The surface this binder covered was a patchwork of loops, short strands and helices, where tryptophans and leucines lay among acidic side chains and arginines. It belonged to a cysteine-rich CPCC domain-containing protein from Streptosporangiaceae, and the binder was a nanobody. All the structures and outcomes described here came from computation, with nothing measured.

The target sequence was: MTSTATAIHCPDCQVEPGTPHELGCDVACCPVCGIQQLQCREHEFAEVFSIWTGRWPGEVECEREGWWCIWRPGEGGWVRCDPDHPEARHDLNRLLIAAGNRELVWSREHQQWVRL

The starting nanobody, numbered sequentially along its chain, was: QVQLVESGGGLVQAGGSLRLSCTASGRTSTIAVMAWFRQAPGKEREFLATVDWDVGSTYYMDSVKGRFTISRDKGKNTVYLQMDSLKPEDTAVYYCTAVKYGLFDKEYWGQGTQVTVSS

Folding the sequences together gives this model.
């Protein structure tokens, strides 16, 4: 429960956990609709209301769902893999697809994609 | 928001070597992977090799495995392609790419650098 938060800065805008992202941050998601803030046309500049938690947006959701991938462009880009593969990354594109298909919905209260 | 600048291309005799460099600038902190592609005249762009930016692991297409080596220097935001035992068939424009990972994939491409291998 210690403030490991102070040791994990946003990888783009460098703010500490618990702090809103800076304008133009690549990591921030839109706090209203959950997509990447830079791609959100409905809520421009909302990243100043989006809190950096110490975790990349979508990582908790992908871990909950077991969604992992590796980069293999000769095999079509990001391909699903076992979570213990040494190159495994959270499959954030799968998260976005699930959100678009309404398998997950954005929770403004929890700032996470949730199953309903 | 990411610029990629390639260098190191040129003319080389068959059997020779070249080392390509690609330096990323701008908002580079979220780059997940970098890769090299090439495109010969009249052909589709061909993937060659990729490196995971964080772990450093590499993956190669069979056509270049054993002759080409991809590596990266995180401190310089630079990826390299060491090309050995070059053949005239390797003549192409070589492109560096970077992929940011987040809620959207975003691909960035360099301008390309010409490699010409004479027989």
């Amino acid at each position: 429960m210690t403030s490991t938060a102070t040791a994990i800065h946003c990888p783009d805008c460098q703010v500490e956990p618990g702090t809103p992202h800076e304008l133009g941050c690549d990591v921030a998601c839109c706090p209203v609709c959950g997509i990447q803030q830079l791609q959100c046309r409905e809520h421009e500049f909302a990243e100043v209301f989006s809190i950096w938690t110490g975790r990349w947006p979508g990582e908790v959701e992908c871990e909950r769902e077991g969604w992992w991938c590796i980069w293999r462009p000769g095999e079509g880009g990001w391909v699903r893999c076992d979570p213990d593969h040494p190159e495994a990354r959270h499959d954030l594109n799968r998260l976005l697809i699930a959100a678009g298909n309404r398998e997950l919905v954005w929770s403004r209260e929890h700032q996470q994609w949730v199953r309903l | 928001q990411v610029q990629l600048v390639e260098s190191g291309g040129g003319l080389v005799q068959a059997g020779g070597s070249l080392r390509l460099s690609c330096t990323a600038s701008g908002r580079t902190s979220t780059i997940a992977v970098m890769a090299w592609f090439r495109q010969a005249p009249g052909k589709e762009r061909e993937f060659l090799a990729t490196v995971d930016w964080d772990v450093g692991s590499t993956y190669y297409m069979d056509s270049v495995k054993g002759r080409f080596t991809i590596s990266r220097d995180k401190g310089k935001n630079t990826v390299y392609l060491q090309m050995d035992s070059l053949k005239p068939e390797d003549t192409a424009v070589y492109y560096c790419t970077a992929v940011k990972y987040g809620l959207f994939d975003k691909e960035y491409w360099g301008q390309g650098t010409q490699v010409t291998v004479s027989s």

In the starting model, the binder's CDR1 lay against the target's Asp12 and Asp26, CDR2 faced Trp71 and Arg89, and CDR3 reached Trp78 and the helical Leu92 and Leu96. Each mutant carried one substitution in the binder and was compared with the running best, initially this starting design.

Tyr101→Trp, in CDR3, ranked about the same as the start and was not kept. The tyrosine had rested against the target's Arg89 and Leu92. The mutant could not be placed reliably, so what the larger ring did there remained unknown.

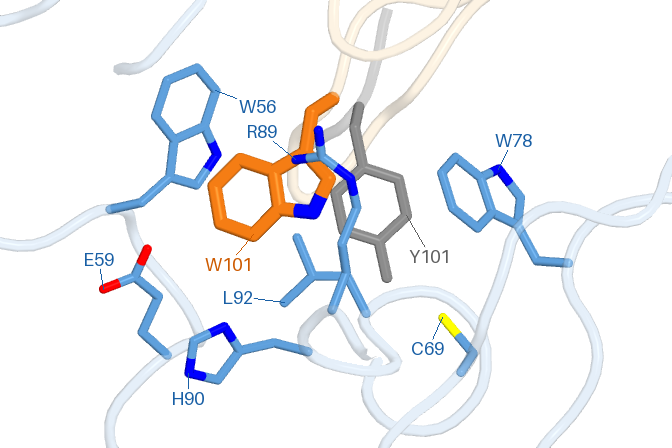
Tyr101→Trp near the target's Trp78, Arg89 and Leu92, with the old side chain gray, the new one orange and target residues blue. These views use one predicted model apiece and draw its polar contacts as dashes; the discussion ignores those that don't recur across predictions.

Val55→Leu, in CDR2, raised the predicted affinity and became the running best. Valine had only grazed the target's Pro86, while leucine brushed Glu87 as well. Its extra reach may have helped at the edge of the interface, though such light contacts offered only a thin explanation.

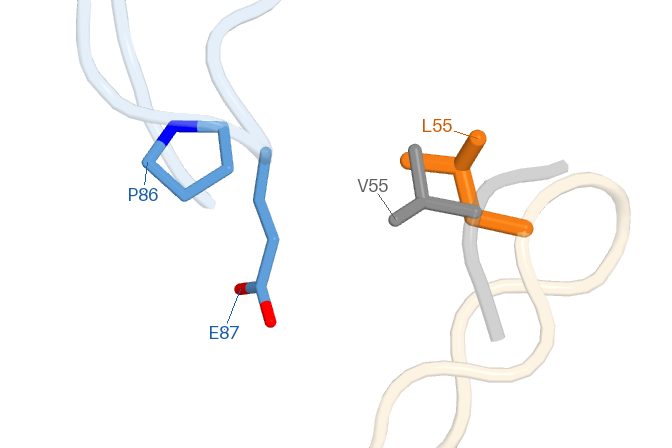
Val55→Leu beside the target's Pro86 and Glu87.

With Thr50→Pro, also in CDR2, the design ranked far worse. Threonine had both hydrogen-bonded to the target's Trp71 and nestled against it. Proline made no lasting contact, and the binder's Leu103 also lost touch with the target's Leu96. Proline has no hydroxyl and constrains the backbone, so it probably removed a polar anchor and disturbed the surrounding fold.

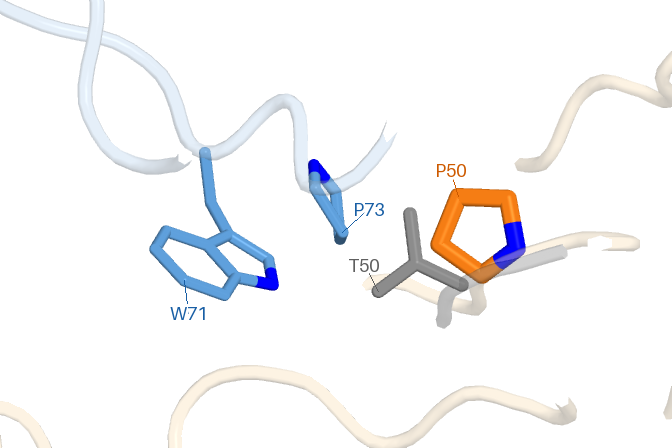
Thr50→Pro with the target's Trp71 and Pro73.

Lys100→Leu, in CDR3, lowered the predicted affinity. The lysine's salt bridge to the target's Asp26 disappeared, and the binder's Thr30, Thr50 and Asp105 lost hydrogen bonds too. The binder's Arg27 took up a bridge to Asp26 and its Tyr101 met the target's Glu59, but these apparently did not compensate. A hydrocarbon side chain had little to offer a carboxylate.

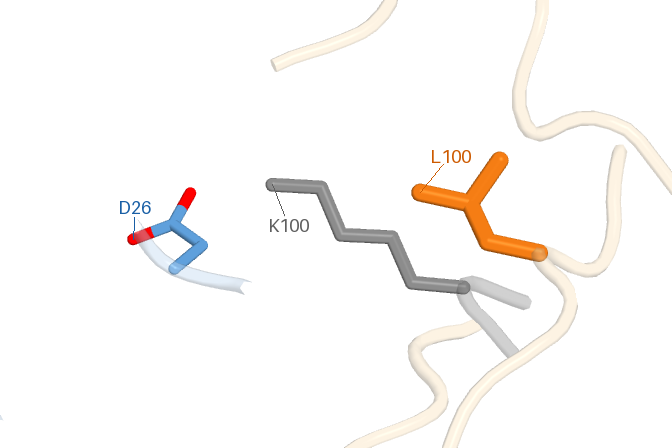
Lys100→Leu next to the target's Asp26.

The mutant carrying Asp52→Glu, in CDR2, ranked worse. Glutamate preserved the salt bridge to the target's Arg89, but the hydrogen bond between that arginine and the backbone of the binder's Ala32 was lost. The extra methylene may have held the arginine in a different position, suggesting that length mattered as well as charge.

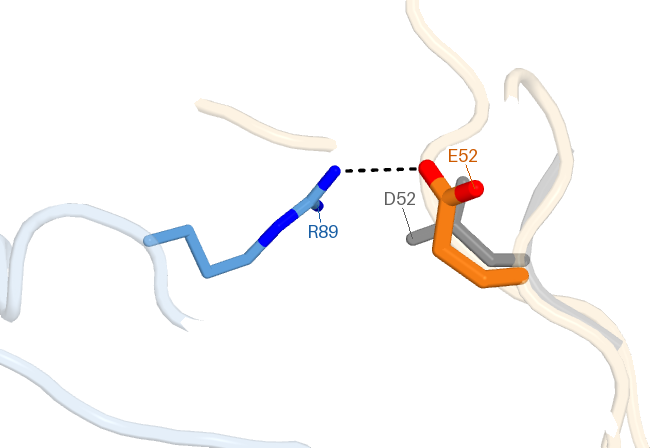
Asp52→Glu facing the target's Arg89.

Predicted affinity fell with Leu55→Met, so leucine stayed in CDR2. Methionine gave up the light touch on the target's Pro86 and Glu87 and settled against nothing else. Perhaps valine was too short and methionine too flexible for this spot, although the contacts were too faint to say.

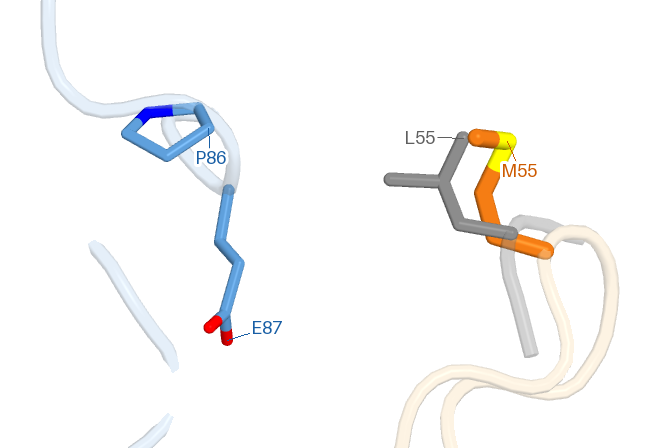
Leu55→Met near the target's Pro86 and Glu87.

Lys106→Arg, in CDR3, left the ranking essentially unchanged and was not carried forward. Lysine had no consistent partner on the target, and arginine merely skimmed Gln36 and Gln39, evidently too lightly to matter.

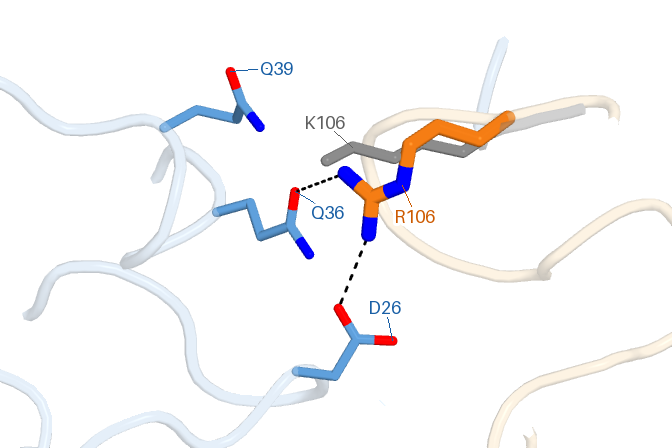
Lys106→Arg with the target's Asp26, Gln36 and Gln39.

Tyr101→Arg ranked about level with the running best, which kept its tyrosine. In place of the ring's contacts with the target's Arg89 and Leu92, arginine leaned on Trp56 and formed a salt bridge with Glu59. It also brought a positive charge close to Arg89, so gains and losses may have cancelled.

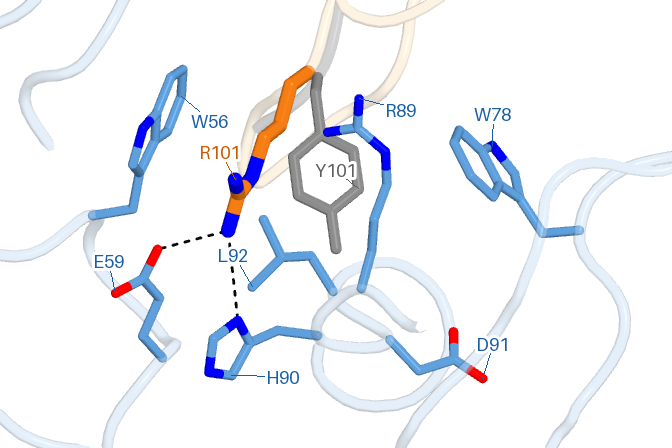
Tyr101→Arg among the target's Trp56, Glu59, Arg89 and Leu92.

Lys106→Glu made no appreciable difference to the predicted affinity, and lysine remained. Neither side chain engaged the target consistently. Together with the arginine mutant, this charge reversal suggested that the position lay outside the working interface.

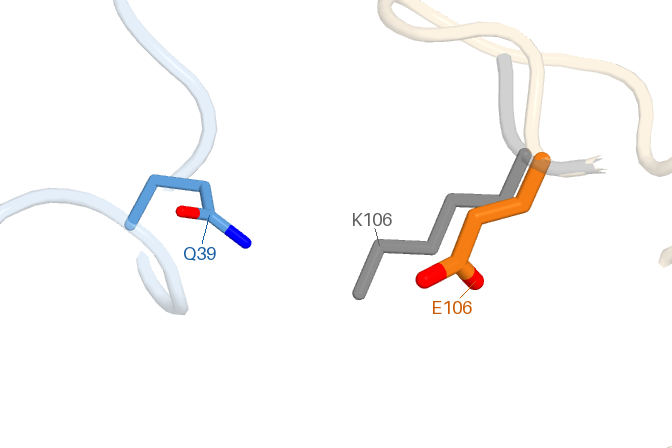
Lys106→Glu near the target's Gln39.

Arg27→Ile, in CDR1, ranked worse. Arginine had made a salt bridge with the target's Asp12 and a hydrogen bond to the backbone of Gly24. Isoleucine still touched Asp12 but could supply neither polar interaction, which probably accounted for the drop. The binder's framework residue Phe47 also came away from the target's Gly74.

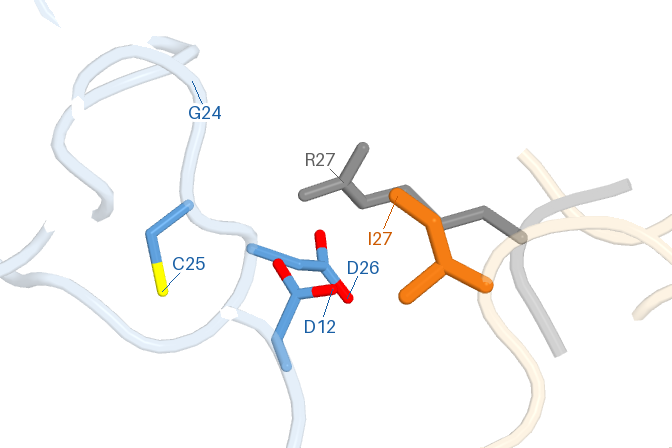
Arg27→Ile beside the target's Asp12, Gly24 and Asp26.

Arg27→Tyr gave a far lower predicted affinity. No dependable arrangement of the complex emerged, so the tyrosine's contacts could not be read. Like isoleucine, it lacked the charge that had paired with the target's Asp12, consistent with a preference for a basic residue beside this acidic loop.

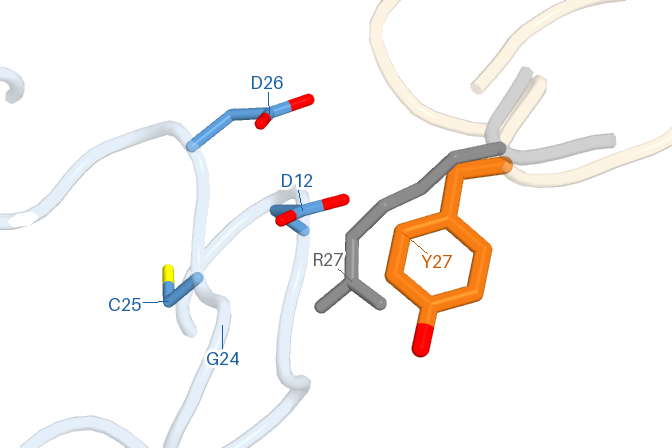
Arg27→Tyr beside the target's Asp12, Gly24 and Asp26.

After Ser29→Trp, also in CDR1, the design ranked worse. Tryptophan kept a hydrogen bond to the backbone of the target's Pro11 and lay across Pro11 and Asp12. However, serine's hydrogen bond to Asp12 was gone, as was the one from the binder's Thr30 to the target's Asp26. The added bulk seemed a poor exchange for well-placed hydroxyls.

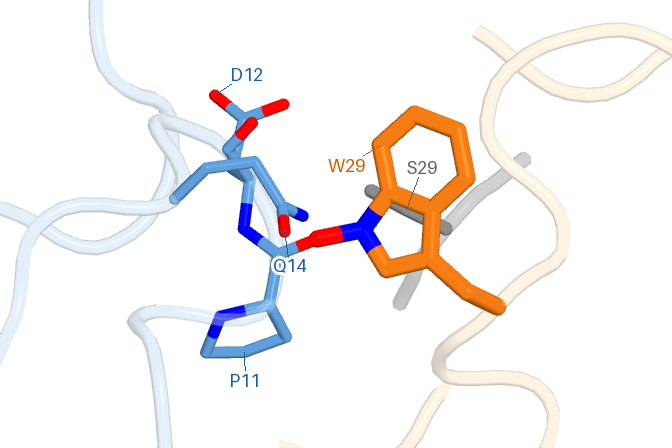
Ser29→Trp with the target's Pro11, Asp12 and Gln14.

Val33→Leu, in CDR1, ranked far worse than the running best. Valine had sat against the target's Trp71, and the leucine mutant yielded no trustworthy model of the complex. Both side chains are hydrophobic, so shape was the likelier problem: the space beside the indole may have been too tight for leucine.

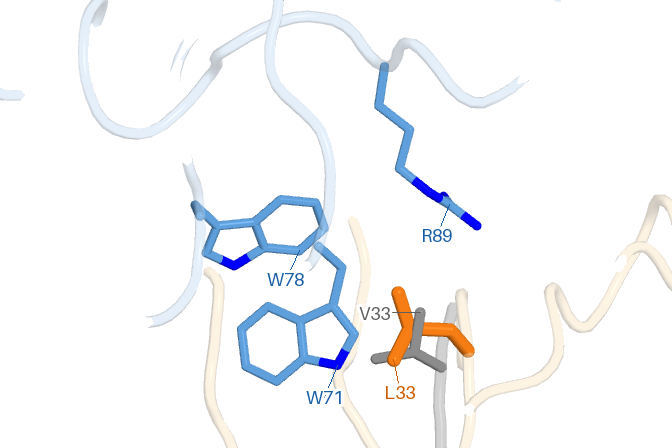
Val33→Leu among the target's Trp71, Trp78 and Arg89.

Asp105→Ser, in CDR3, gave a far higher predicted affinity and joined Leu55 in the new running best. Aspartate had hydrogen-bonded to the target's Trp78, whereas serine only grazed Asn93, so the direct contacts did not explain the gain. One possibility was that a charge was costly to bury near these largely nonpolar neighbours, and that a small neutral residue let the loop settle better.

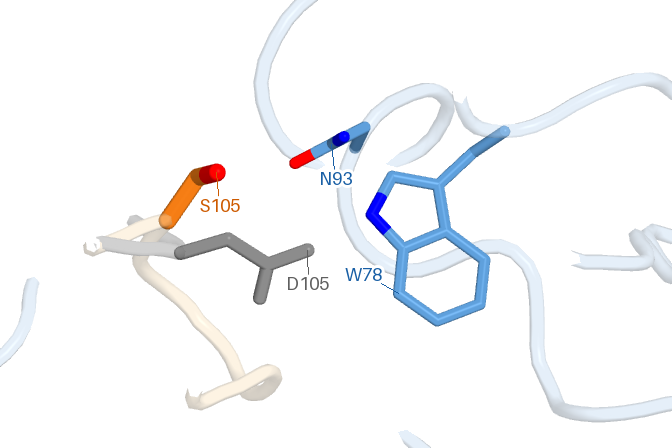
Asp105→Ser near the target's Trp78 and Asn93.

Thr30→Ala, in CDR1, sent the predicted affinity far lower. Threonine had touched the target's Asp12 and Trp56 while hydrogen-bonding to Asp26, and alanine retained only the Trp56 contact. Elsewhere, the binder's Phe104 picked up the target's Ile35 and Leu96, while its Ser57 left the target's Glu87. Losing the hydroxyl beside the acidic patch was the most plausible cause.

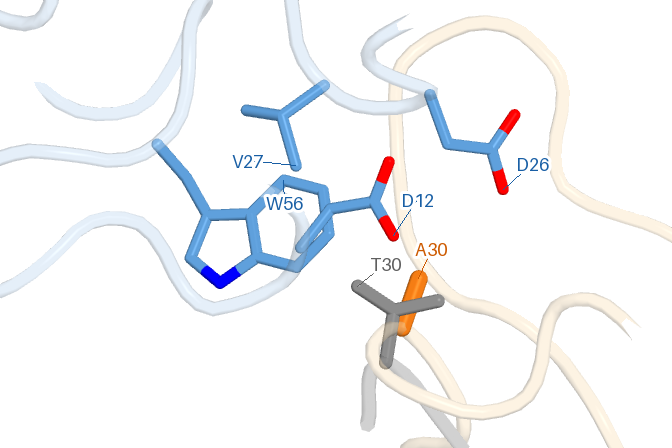
Thr30→Ala with the target's Asp12, Asp26 and Trp56.

Tyr59→Ser, in CDR2, ranked far worse. The ring had lain against the target's Arg72, a natural partner for an aromatic face, and serine found no stable contact. The binder's Ser57 switched from resting against the target's Glu87 to hydrogen-bonding with it, and its Thr50 and Phe104 reached the target's Pro73 and Ile35, respectively. None of this seemed to replace the ring.

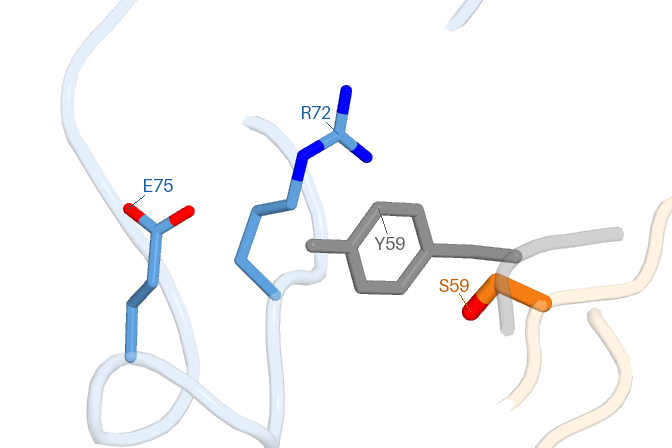
Tyr59→Ser beside the target's Arg72 and Glu75.

The best design overall therefore carried Val55→Leu and Asp105→Ser. It ranked far better than the start, with an interface predicted at moderate confidence.

Its sequence was: QVQLVESGGGLVQAGGSLRLSCTASGRTSTIAVMAWFRQAPGKEREFLATVDWDLGSTYYMDSVKGRFTISRDKGKNTVYLQMDSLKPEDTAVYYCTAVKYGLFSKEYWGQGTQVTVSS

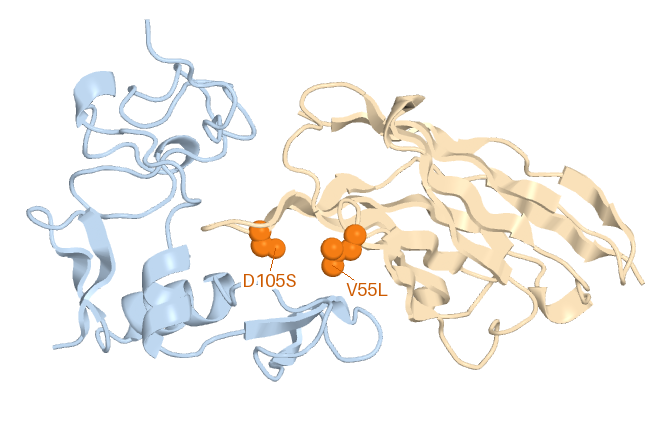
The whole final complex, with the target pale blue, the binder pale orange and the side chains that differ from the start as orange spheres.

Taken together, the predictions favored a binder that met the target's acidic loops with positive charges and small hydroxyl groups: Arg27 and Ser29 at Asp12, and Thr30 and Lys100 at Asp26. Around the target's Trp71 they favored the compact Val33 and the hydrogen-bonding Thr50. The target's Arg89 was better served by the binder's short Asp52 than by glutamate, and its Arg72 by the ring of Tyr59 than by serine.

In CDR3, the predictions preferred a small neutral serine to aspartate at position 105, and at the edge of CDR2 they preferred leucine at 55. In the final model, the binder's Tyr101 lay against the target's Cys69, Trp78, Leu92 and Asn93, with its Leu103 and Phe104 adding further packing. Position 101 had tolerated other large side chains before Ser105 was introduced, and position 106 accepted either charge. What the predictions argued against was removing the charges and hydroxyls that faced the acidic loops, placing proline at 50, stripping the ring from 59, or lengthening the side chains at 29, 33 and 52.